Designing a minibinder against a helical surface of LmbU

The surface that concerns us on LmbU, a protein from actinomycetes, is built mostly from helices, with some help from loops. It mixes aromatic and aliphatic side chains with polar ones, and the binder that covers it has 68 residues.

The target sequence, which may be a single domain of the protein, is: MSMEAWRNLGQQIEAIANSSSWWLGDWLIYGQSEFPNRYKHAIAQTSLDYQTLRNYAWVARSFKPNQRLAELSFQHHAEVAGMDPEERGRLLKQAVEHGWSRNELRRQVRARRTTAEEERPVPLKIKPNDDQRERWQAAAQHTSQDLLTWITTSLDDAVETIPTAEG

The starting binder is: SEEQFERDLRFILLFQRAAKKLAKLAAASEEGQKRAARLLGKYKEFADAVASGAPNSVVDEFEDEINQ

Predicted complex (target, then binder):
Amino acid sequence: MSMEAWRNLGQQIEAIANSSSWWLGDWLIYGQSEFPNRYKHAIAQTSLDYQTLRNYAWVARSFKPNQRLAELSFQHHAEVAGMDPEERGRLLKQAVEHGWSRNELRRQVRARRTTAEEERPVPLKIKPNDDQRERWQAAAQHTSQDLLTWITTSLDDAVETIPTAEG
Amino acid sequence: SEEQFERDLRFILLFQRAAKKLAKLAAASEEGQKRAARLLGKYKEFADAVASGAPNSVVDEFEDEINQ
């Protein structure tokens, strides 16, 4: 078997595994209202435990079919399913662009989770004009940061230069 | 129907078992890789049959292939 044939076989096996995980999750969702014993049936016929089946259903519920990226595995989607939909969409697109493995995606999620927990849920709306946005985006690129991170870091730095005890 | 719901589960589980068997065979040895290629061919035939309304005999045959 040639090296190319071997790699092609592995890709086909991975595609099958990913598809079957989505199908099982979708099956569990489809049965939710009509078949109350579906988990008992699935457990009896598989080597999978209840928690694993719940996870398949949860991931499939989190991503409608048109939200699923074919370039990424089911497990890639599972890593971000608990995140805000806009944030997870950006991460998945980055995973496609950079060719991240599931483990690399997990590391990125952990890094962003730490950053996100530091960012408070109180929204602040900033509406820069086109010129400001272009200058800010260019500055962020020069420091290898996304725009939001550059903005927040810059404001934090600016705070360091301001006296705090002016009552 | 409940009958079709249970058949869909059986198909999904057979597909899942096939994927696991293929991965084990492909990782085991060069002979395992040849067996995986053969099983993948049977998988594709089975997937086509499911789309066309697979009879139980076809489903049972595919399950036997996975167990070998």

All the structures and binding outcomes here are computed predictions, and none is measured. Each variant is made from the reference, meaning the best design so far, and is compared with it. We begin with the starting binder, which cannot be placed reliably on LmbU, so its contacts are unknown.

What happens with L9H, which puts histidine in place of a leucine in the binder's first helix? The replacement is predicted to impair binding. The placement stays uncertain, so we can only suspect that this position prefers a nonpolar side chain.

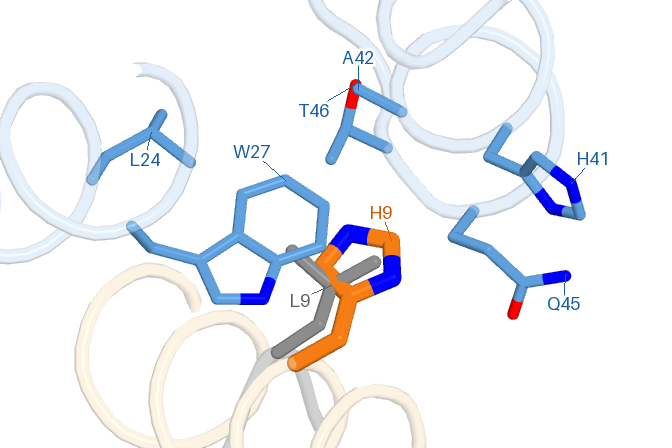
L9H is shown with the old side chain in gray, the new one in orange, and target residues including Leu24, Trp27 and His41 in blue. Here and below, any dashes link polar atoms that lie close in one sampled model; the description keeps to bonds found in a majority of the models.

How about I12L+K20D, which reshapes one side chain of the first helix and reverses the charge of another? The modelled interaction gets weaker. With no dependable contacts to inspect, we cannot tell which replacement is responsible.

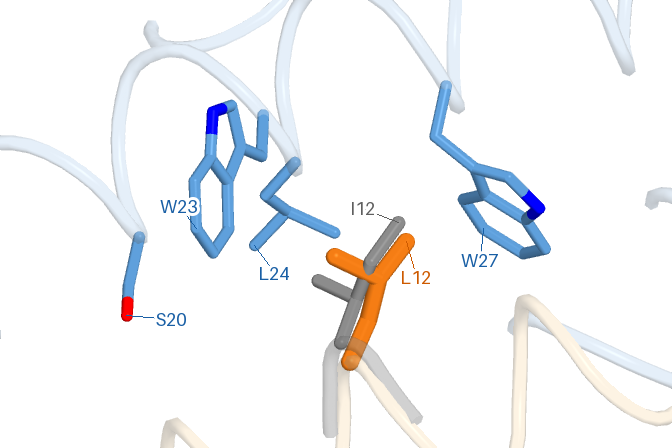
I12L appears beside target Ser20, Trp23, Leu24 and Trp27.

Suppose binder Leu9 becomes proline: what does L9P do? It is predicted to destabilize the complex, again without a settled placement. Proline lacks the backbone amide hydrogen that a helix uses, so a disturbed helix is a plausible cause.

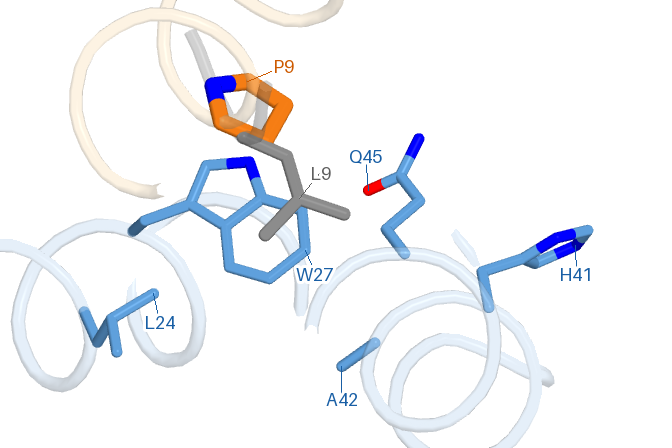
L9P is drawn with target residues including Leu24, Trp27 and Gln45.

What do you expect of F5I+Q33L, which removes a ring from the first helix and a polar amide from the second? Together they are predicted to impair binding. The structure is too uncertain to say why.

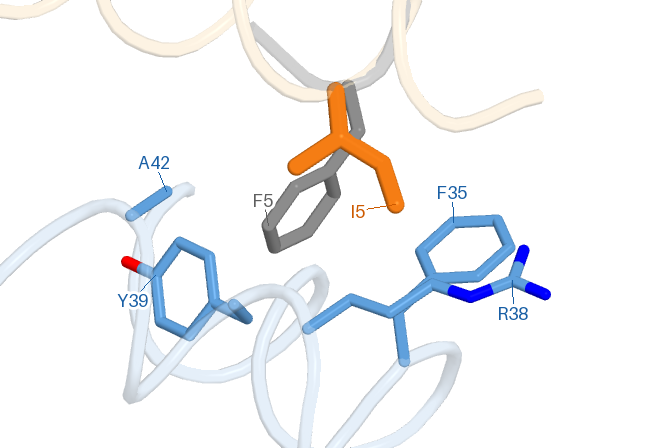
F5I is shown near target Phe35, Arg38, Tyr39 and Ala42, with the old binder laid onto the new pose.

And what if binder Phe5 alone changes, to a small branched side chain in F5V? The modelled interaction weakens. We have no trustworthy contacts, but valine offers less surface and suits helices poorly, and either could matter.

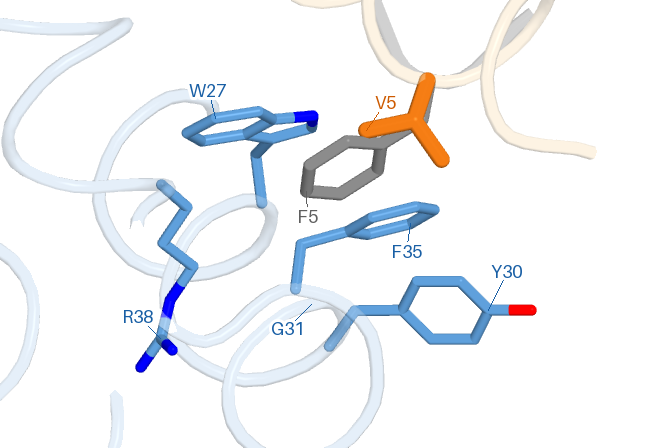
F5V appears with target Trp27, Tyr30, Gly31, Phe35 and Arg38.

What follows from Q16R, which trades a neutral amide in the first helix for a longer, positively charged side chain? It is predicted to improve binding, and this variant becomes the reference. The binder now takes a definite position, with its Arg16 resting against target Leu48 and hydrogen bonding to target Tyr56. Arginine's reach may help the helix settle there.

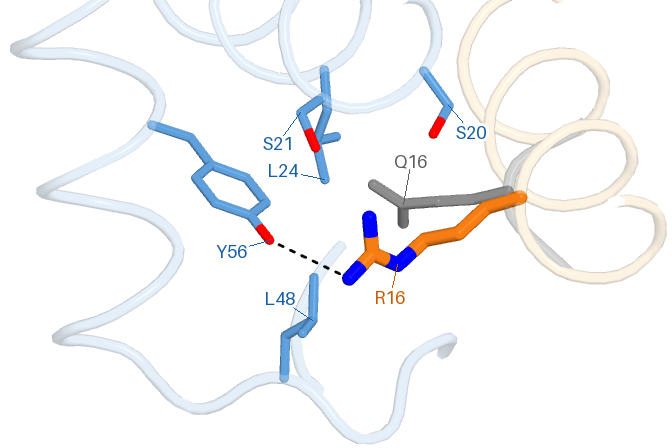
Q16R is shown among target Ser20, Ser21, Leu24, Leu48 and Tyr56.

How does R16G+A23I fare, removing the arginine that meets target Leu48 and Tyr56 while enlarging binder Ala23, which grazes target Ile13? The pair is predicted to destabilize the complex, and the placement becomes uncertain again. Exchanging arginine for flexible glycine is a reasonable suspect, although the isoleucine may contribute.

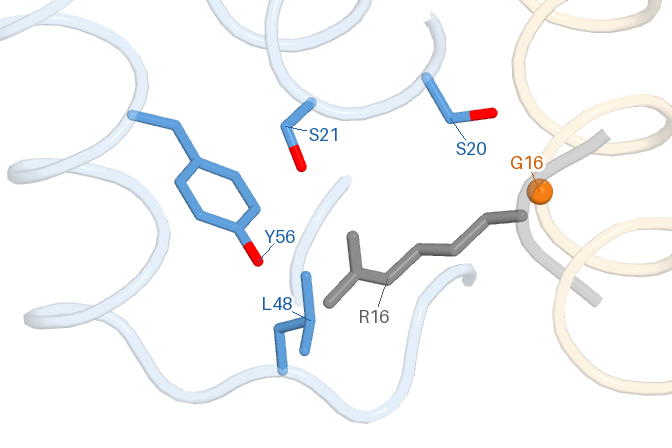
R16G is drawn beside target Ser20, Ser21, Leu48 and Tyr56.

In the reference, binder Phe5 lies against target Trp27, Tyr30, Gly31, Phe35 and Arg38, with a backbone hydrogen bond to that tryptophan. What will F5P do? The modelled interaction gets weaker, and no reliable arrangement remains. Proline probably both gives up the ring's packing and strains the helix.

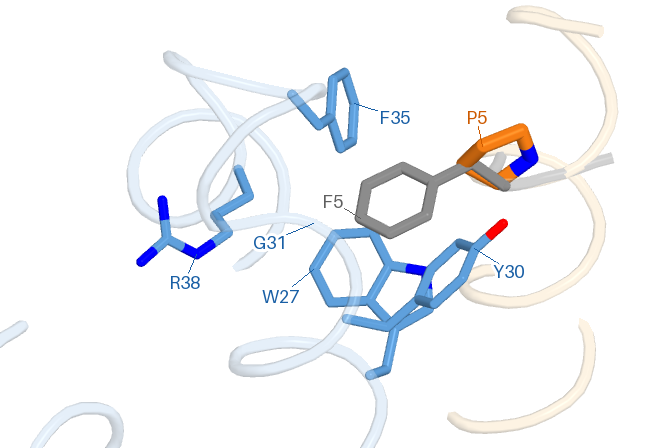
F5P appears with target residues including Trp27, Tyr30 and Phe35.

Binder Tyr43, in the second helix, leans on target Ile16. What comes of enlarging its ring with Y43W? This is predicted to impair binding. The binder loses its defined position, perhaps because the bulkier indole does not fit where tyrosine does.

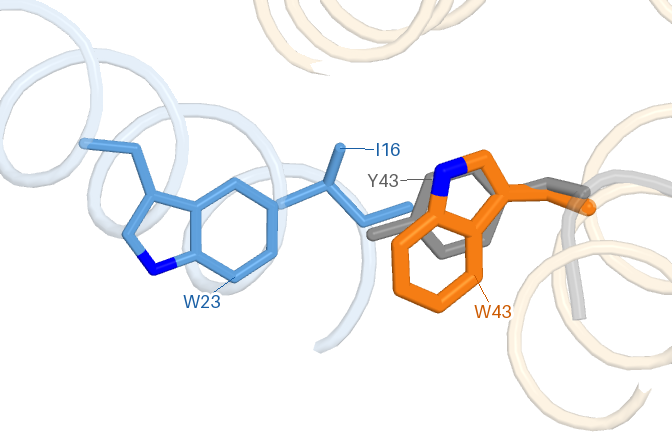
Y43W is shown next to target Ile16 and Trp23.

What about F5Y+A19W, which adds a hydroxyl to the ring beside target Trp27 and Phe35, and an indole where binder Ala19 meets target Ile16 and Ala17? The variant is predicted to destabilize the complex, and its placement is unresolved. A buried hydroxyl or a crowded tryptophan could each explain this.

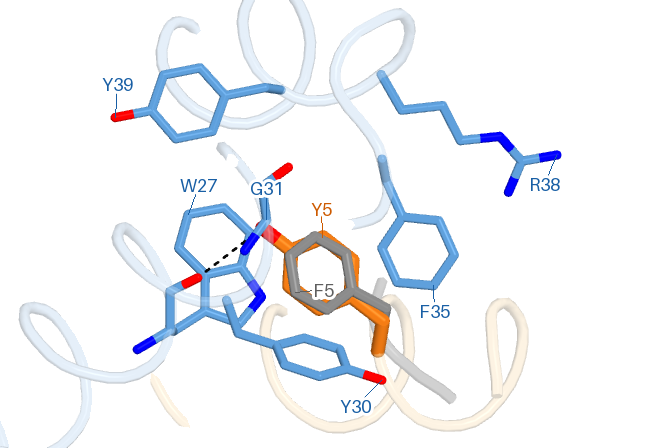
F5Y is drawn with target residues including Trp27, Phe35 and Tyr39.

Binder Glu6 hydrogen bonds to target His41, while binder Leu9 touches target Trp27 and His41. Where does E6L+L9F take us? The modelled interaction gets much stronger, and both replacements join Q16R in the reference. Leu6 now rests on target His41, and Phe9 spans target Leu24, Trp27, His41, Ala42 and Gln45. Meanwhile binder Leu13 loses contact with target Thr46, and binder Arg16 loses its hydrogen bond to target Tyr56. Broader nonpolar packing seems to outweigh those losses, though we cannot divide the credit between the replacements.

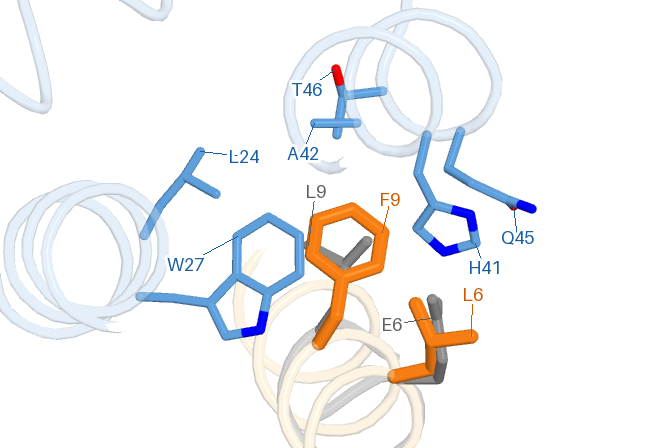
E6L+L9F is shown with target residues including Leu24, Trp27, His41 and Gln45.

Binder Phe15 sits against target Trp23. What is the effect of F15S, which leaves a small polar side chain there? It is predicted to improve binding greatly, and is carried into the reference. Ser15 only brushes target Ile16, Ser20 and Trp23, but binder Phe11, a helical turn away, now packs against that tryptophan. One reading is that the old ring obstructs a better fit.

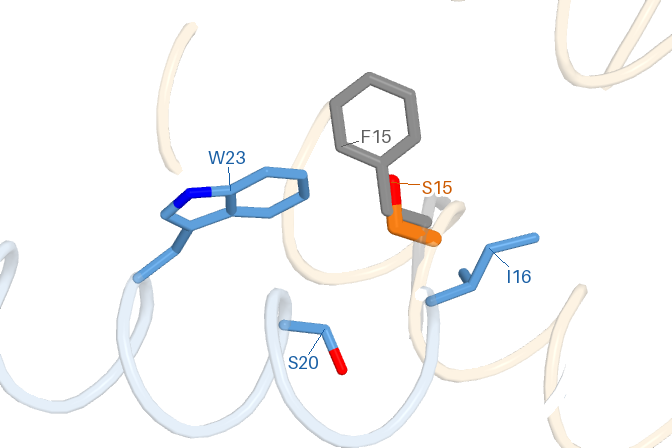
F15S appears beside target Ile16, Ser20 and Trp23.

What does F5L do where the binder's ring meets target Trp27, Tyr30, Gly31, Phe35 and Arg38? Predicted binding is essentially unchanged, so the reference keeps Phe5. Leu5 retains the backbone hydrogen bond to target Trp27 and lies against target Gly31 and Glu34. Binder Ser1 gains a backbone hydrogen bond to target Glu34, and binder Leu6 reaches target Phe35, which may compensate for the missing ring.

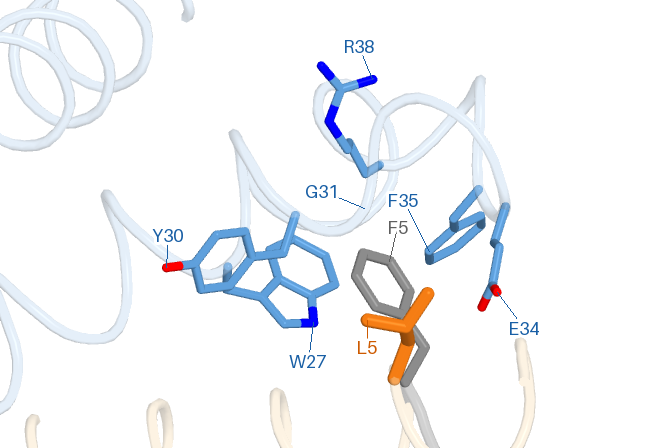
F5L is drawn with target residues including Trp27, Gly31 and Glu34.

Binder Ser1, in the loop that opens the chain, skims target Phe35. What happens when it changes together with that same ring, in S1I+F5I? The pair is predicted to destabilize the complex. Ile1 finds no lasting contact, while Ile5 keeps the backbone hydrogen bond and touches target Trp27, Glu34 and Phe35. Target Phe35 exchanges binder Glu2 for Leu6 as a partner, and binder Arg16 settles against target Leu24. These mixed shifts give no clear explanation, though isoleucine, branched near the backbone like valine, may suit position 5 poorly.

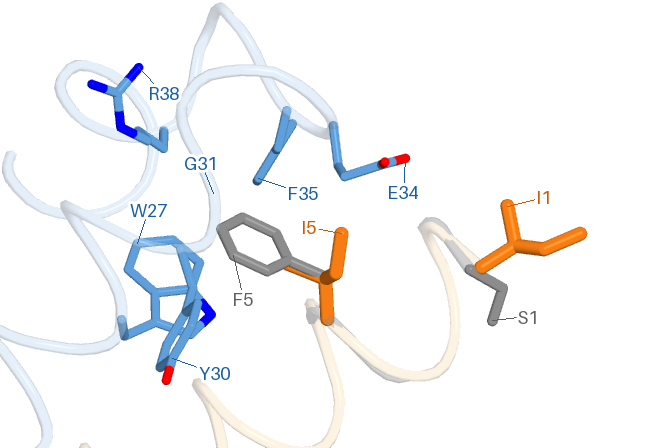
S1I+F5I is shown with target residues including Trp27, Glu34 and Phe35.

Binder Ile12 nestles against target Trp23, Leu24 and Trp27, the last of which also meets binder Phe5. How do flexible methionines serve at both positions, in F5M+I12M? The modelled interaction weakens. Met5 keeps the backbone hydrogen bond but packs against only target Trp27 and Gly31, and Met12 trades target Trp27 for Ser20. Binder Ser1 and Leu6 gain the contacts they make with F5L, but binder Phe9 loses target Leu24. The likely cost is a looser fit around target Leu24 and Trp27, from either replacement or both.

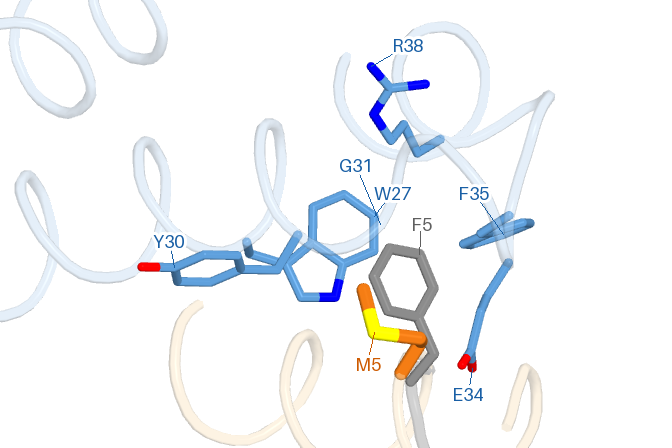
F5M appears with target residues including Trp27, Gly31 and Phe35.

What would you predict for L6K+I12W, placing a charge beside target His41 and an indole where isoleucine meets target Trp23, Leu24 and Trp27? It is predicted to impair binding severely. Lys6 still lies against His41, but Trp12 retains only Trp23. The indole may be too large to seat there, and lysine may carry its own penalty.

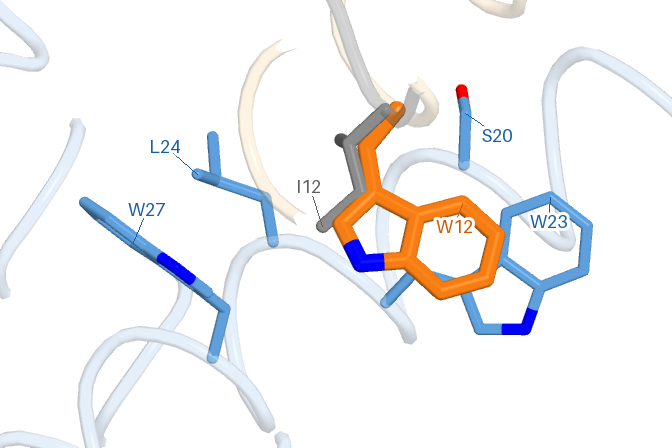
I12W is drawn beside target Ser20, Trp23, Leu24 and Trp27.

And what of S1M, which lengthens the binder's first residue where it lightly touches target Phe35? The modelled interaction stays about as strong, and the reference stands. Binder Met1 makes only glancing contact with target Glu34 and Phe35, suggesting that this chain end contributes little.

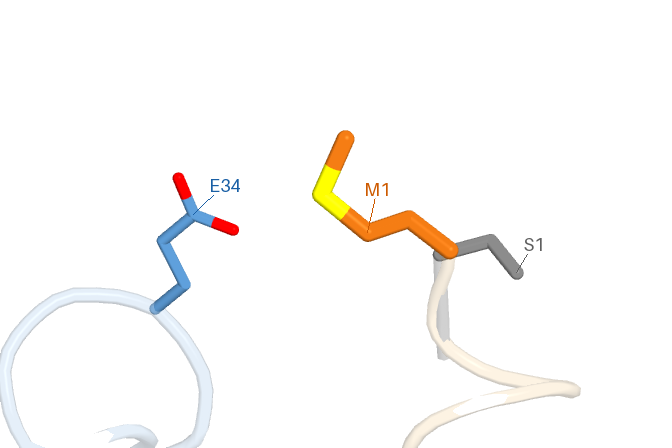
S1M is shown near target Glu34.

Binder Phe11 rests on target Trp23, while binder Arg16 now only grazes target Ser20, Ser21, Leu24, Leu48 and Tyr56. How does F11L+R16K turn out? It is predicted to destabilize the complex. Lys16 packs against target Ser20 and Leu24 and hydrogen bonds to Ser21 and Tyr56, yet Leu11 has no persistent contact. Losing the ring may cost more than lysine recovers, though neither replacement is tested alone.

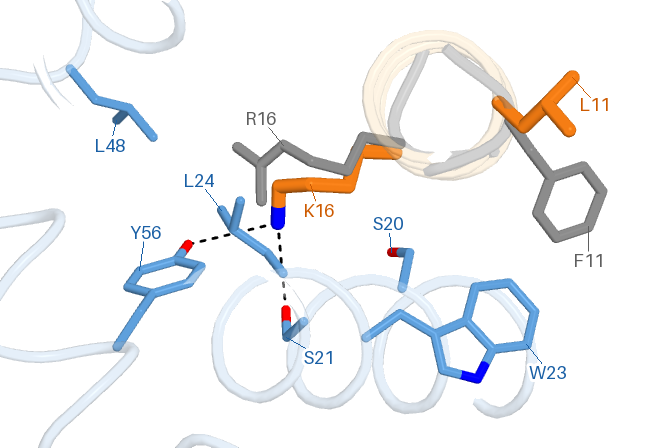
F11L+R16K appears with target residues including Ser21, Trp23 and Tyr56.

What happens with D8H+R16Y, which puts rings in place of that lightly engaged arginine and of binder Asp8, at the edge of target Trp27? The modelled interaction gets weaker. His8 likewise just brushes Trp27, and Tyr16 skims target Ser20 and Leu48. Such faint contacts do not explain the result.

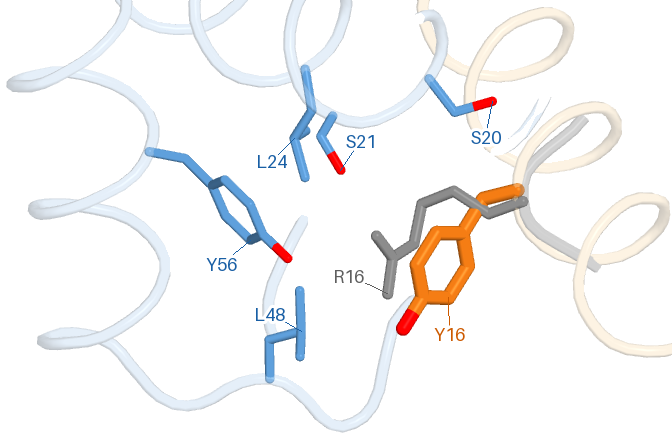
R16Y is drawn among target Ser20, Ser21, Leu24, Leu48 and Tyr56.

The best design overall therefore carries E6L+L9F+F15S+Q16R. It is predicted to bind far better than the starting binder, and its interface is modelled with confidence.

Its sequence is: SEEQFLRDFRFILLSRRAAKKLAKLAAASEEGQKRAARLLGKYKEFADAVASGAPNSVVDEFEDEINQ

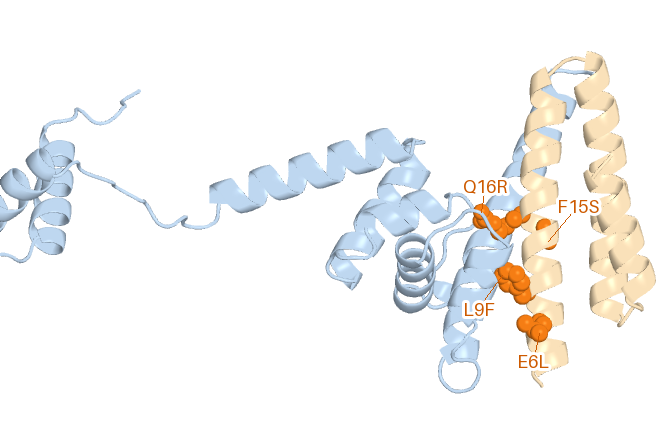
The whole final complex shows the target in pale blue and the binder in pale orange, with side chains that differ from the start as orange spheres.

So what does LmbU want from a binder? The predictions favor a largely nonpolar face on the first helix. Binder Phe5 covers the target from Trp27 to Arg38, with leucine a tolerated substitute. Binder Leu6 and Phe9, favored as a pair, meet target His41, and Leu13 adjoins target Gln45. Binder Phe11 offers a ring to target Trp23, and Ile12 fits a compact aliphatic side chain against target Trp23, Leu24 and Trp27. Small serine is preferred to phenylalanine at position 15, and arginine to glutamine at 16, even though its final contacts are light.

Further along, binder Ala19 meets target Ile16 and Ala17, and Leu22 meets target Ile13. The binder's second helix, little explored here, adds Gln33 against target Met1 and Trp6, Leu40 against target Leu9 and Gln12, Tyr43 against target Ile16, and a hydrogen bond from Lys44 to target Gln12.

The predictions argue against proline at binder positions 5 and 9, valine at 5, histidine at 9 and tryptophan at 43. Less directly, through paired replacements, they discourage isoleucine at 5, tryptophan at 12 or 19, and giving up the ring at 11. On this surface they favor side chains sized to their place over bulk alone.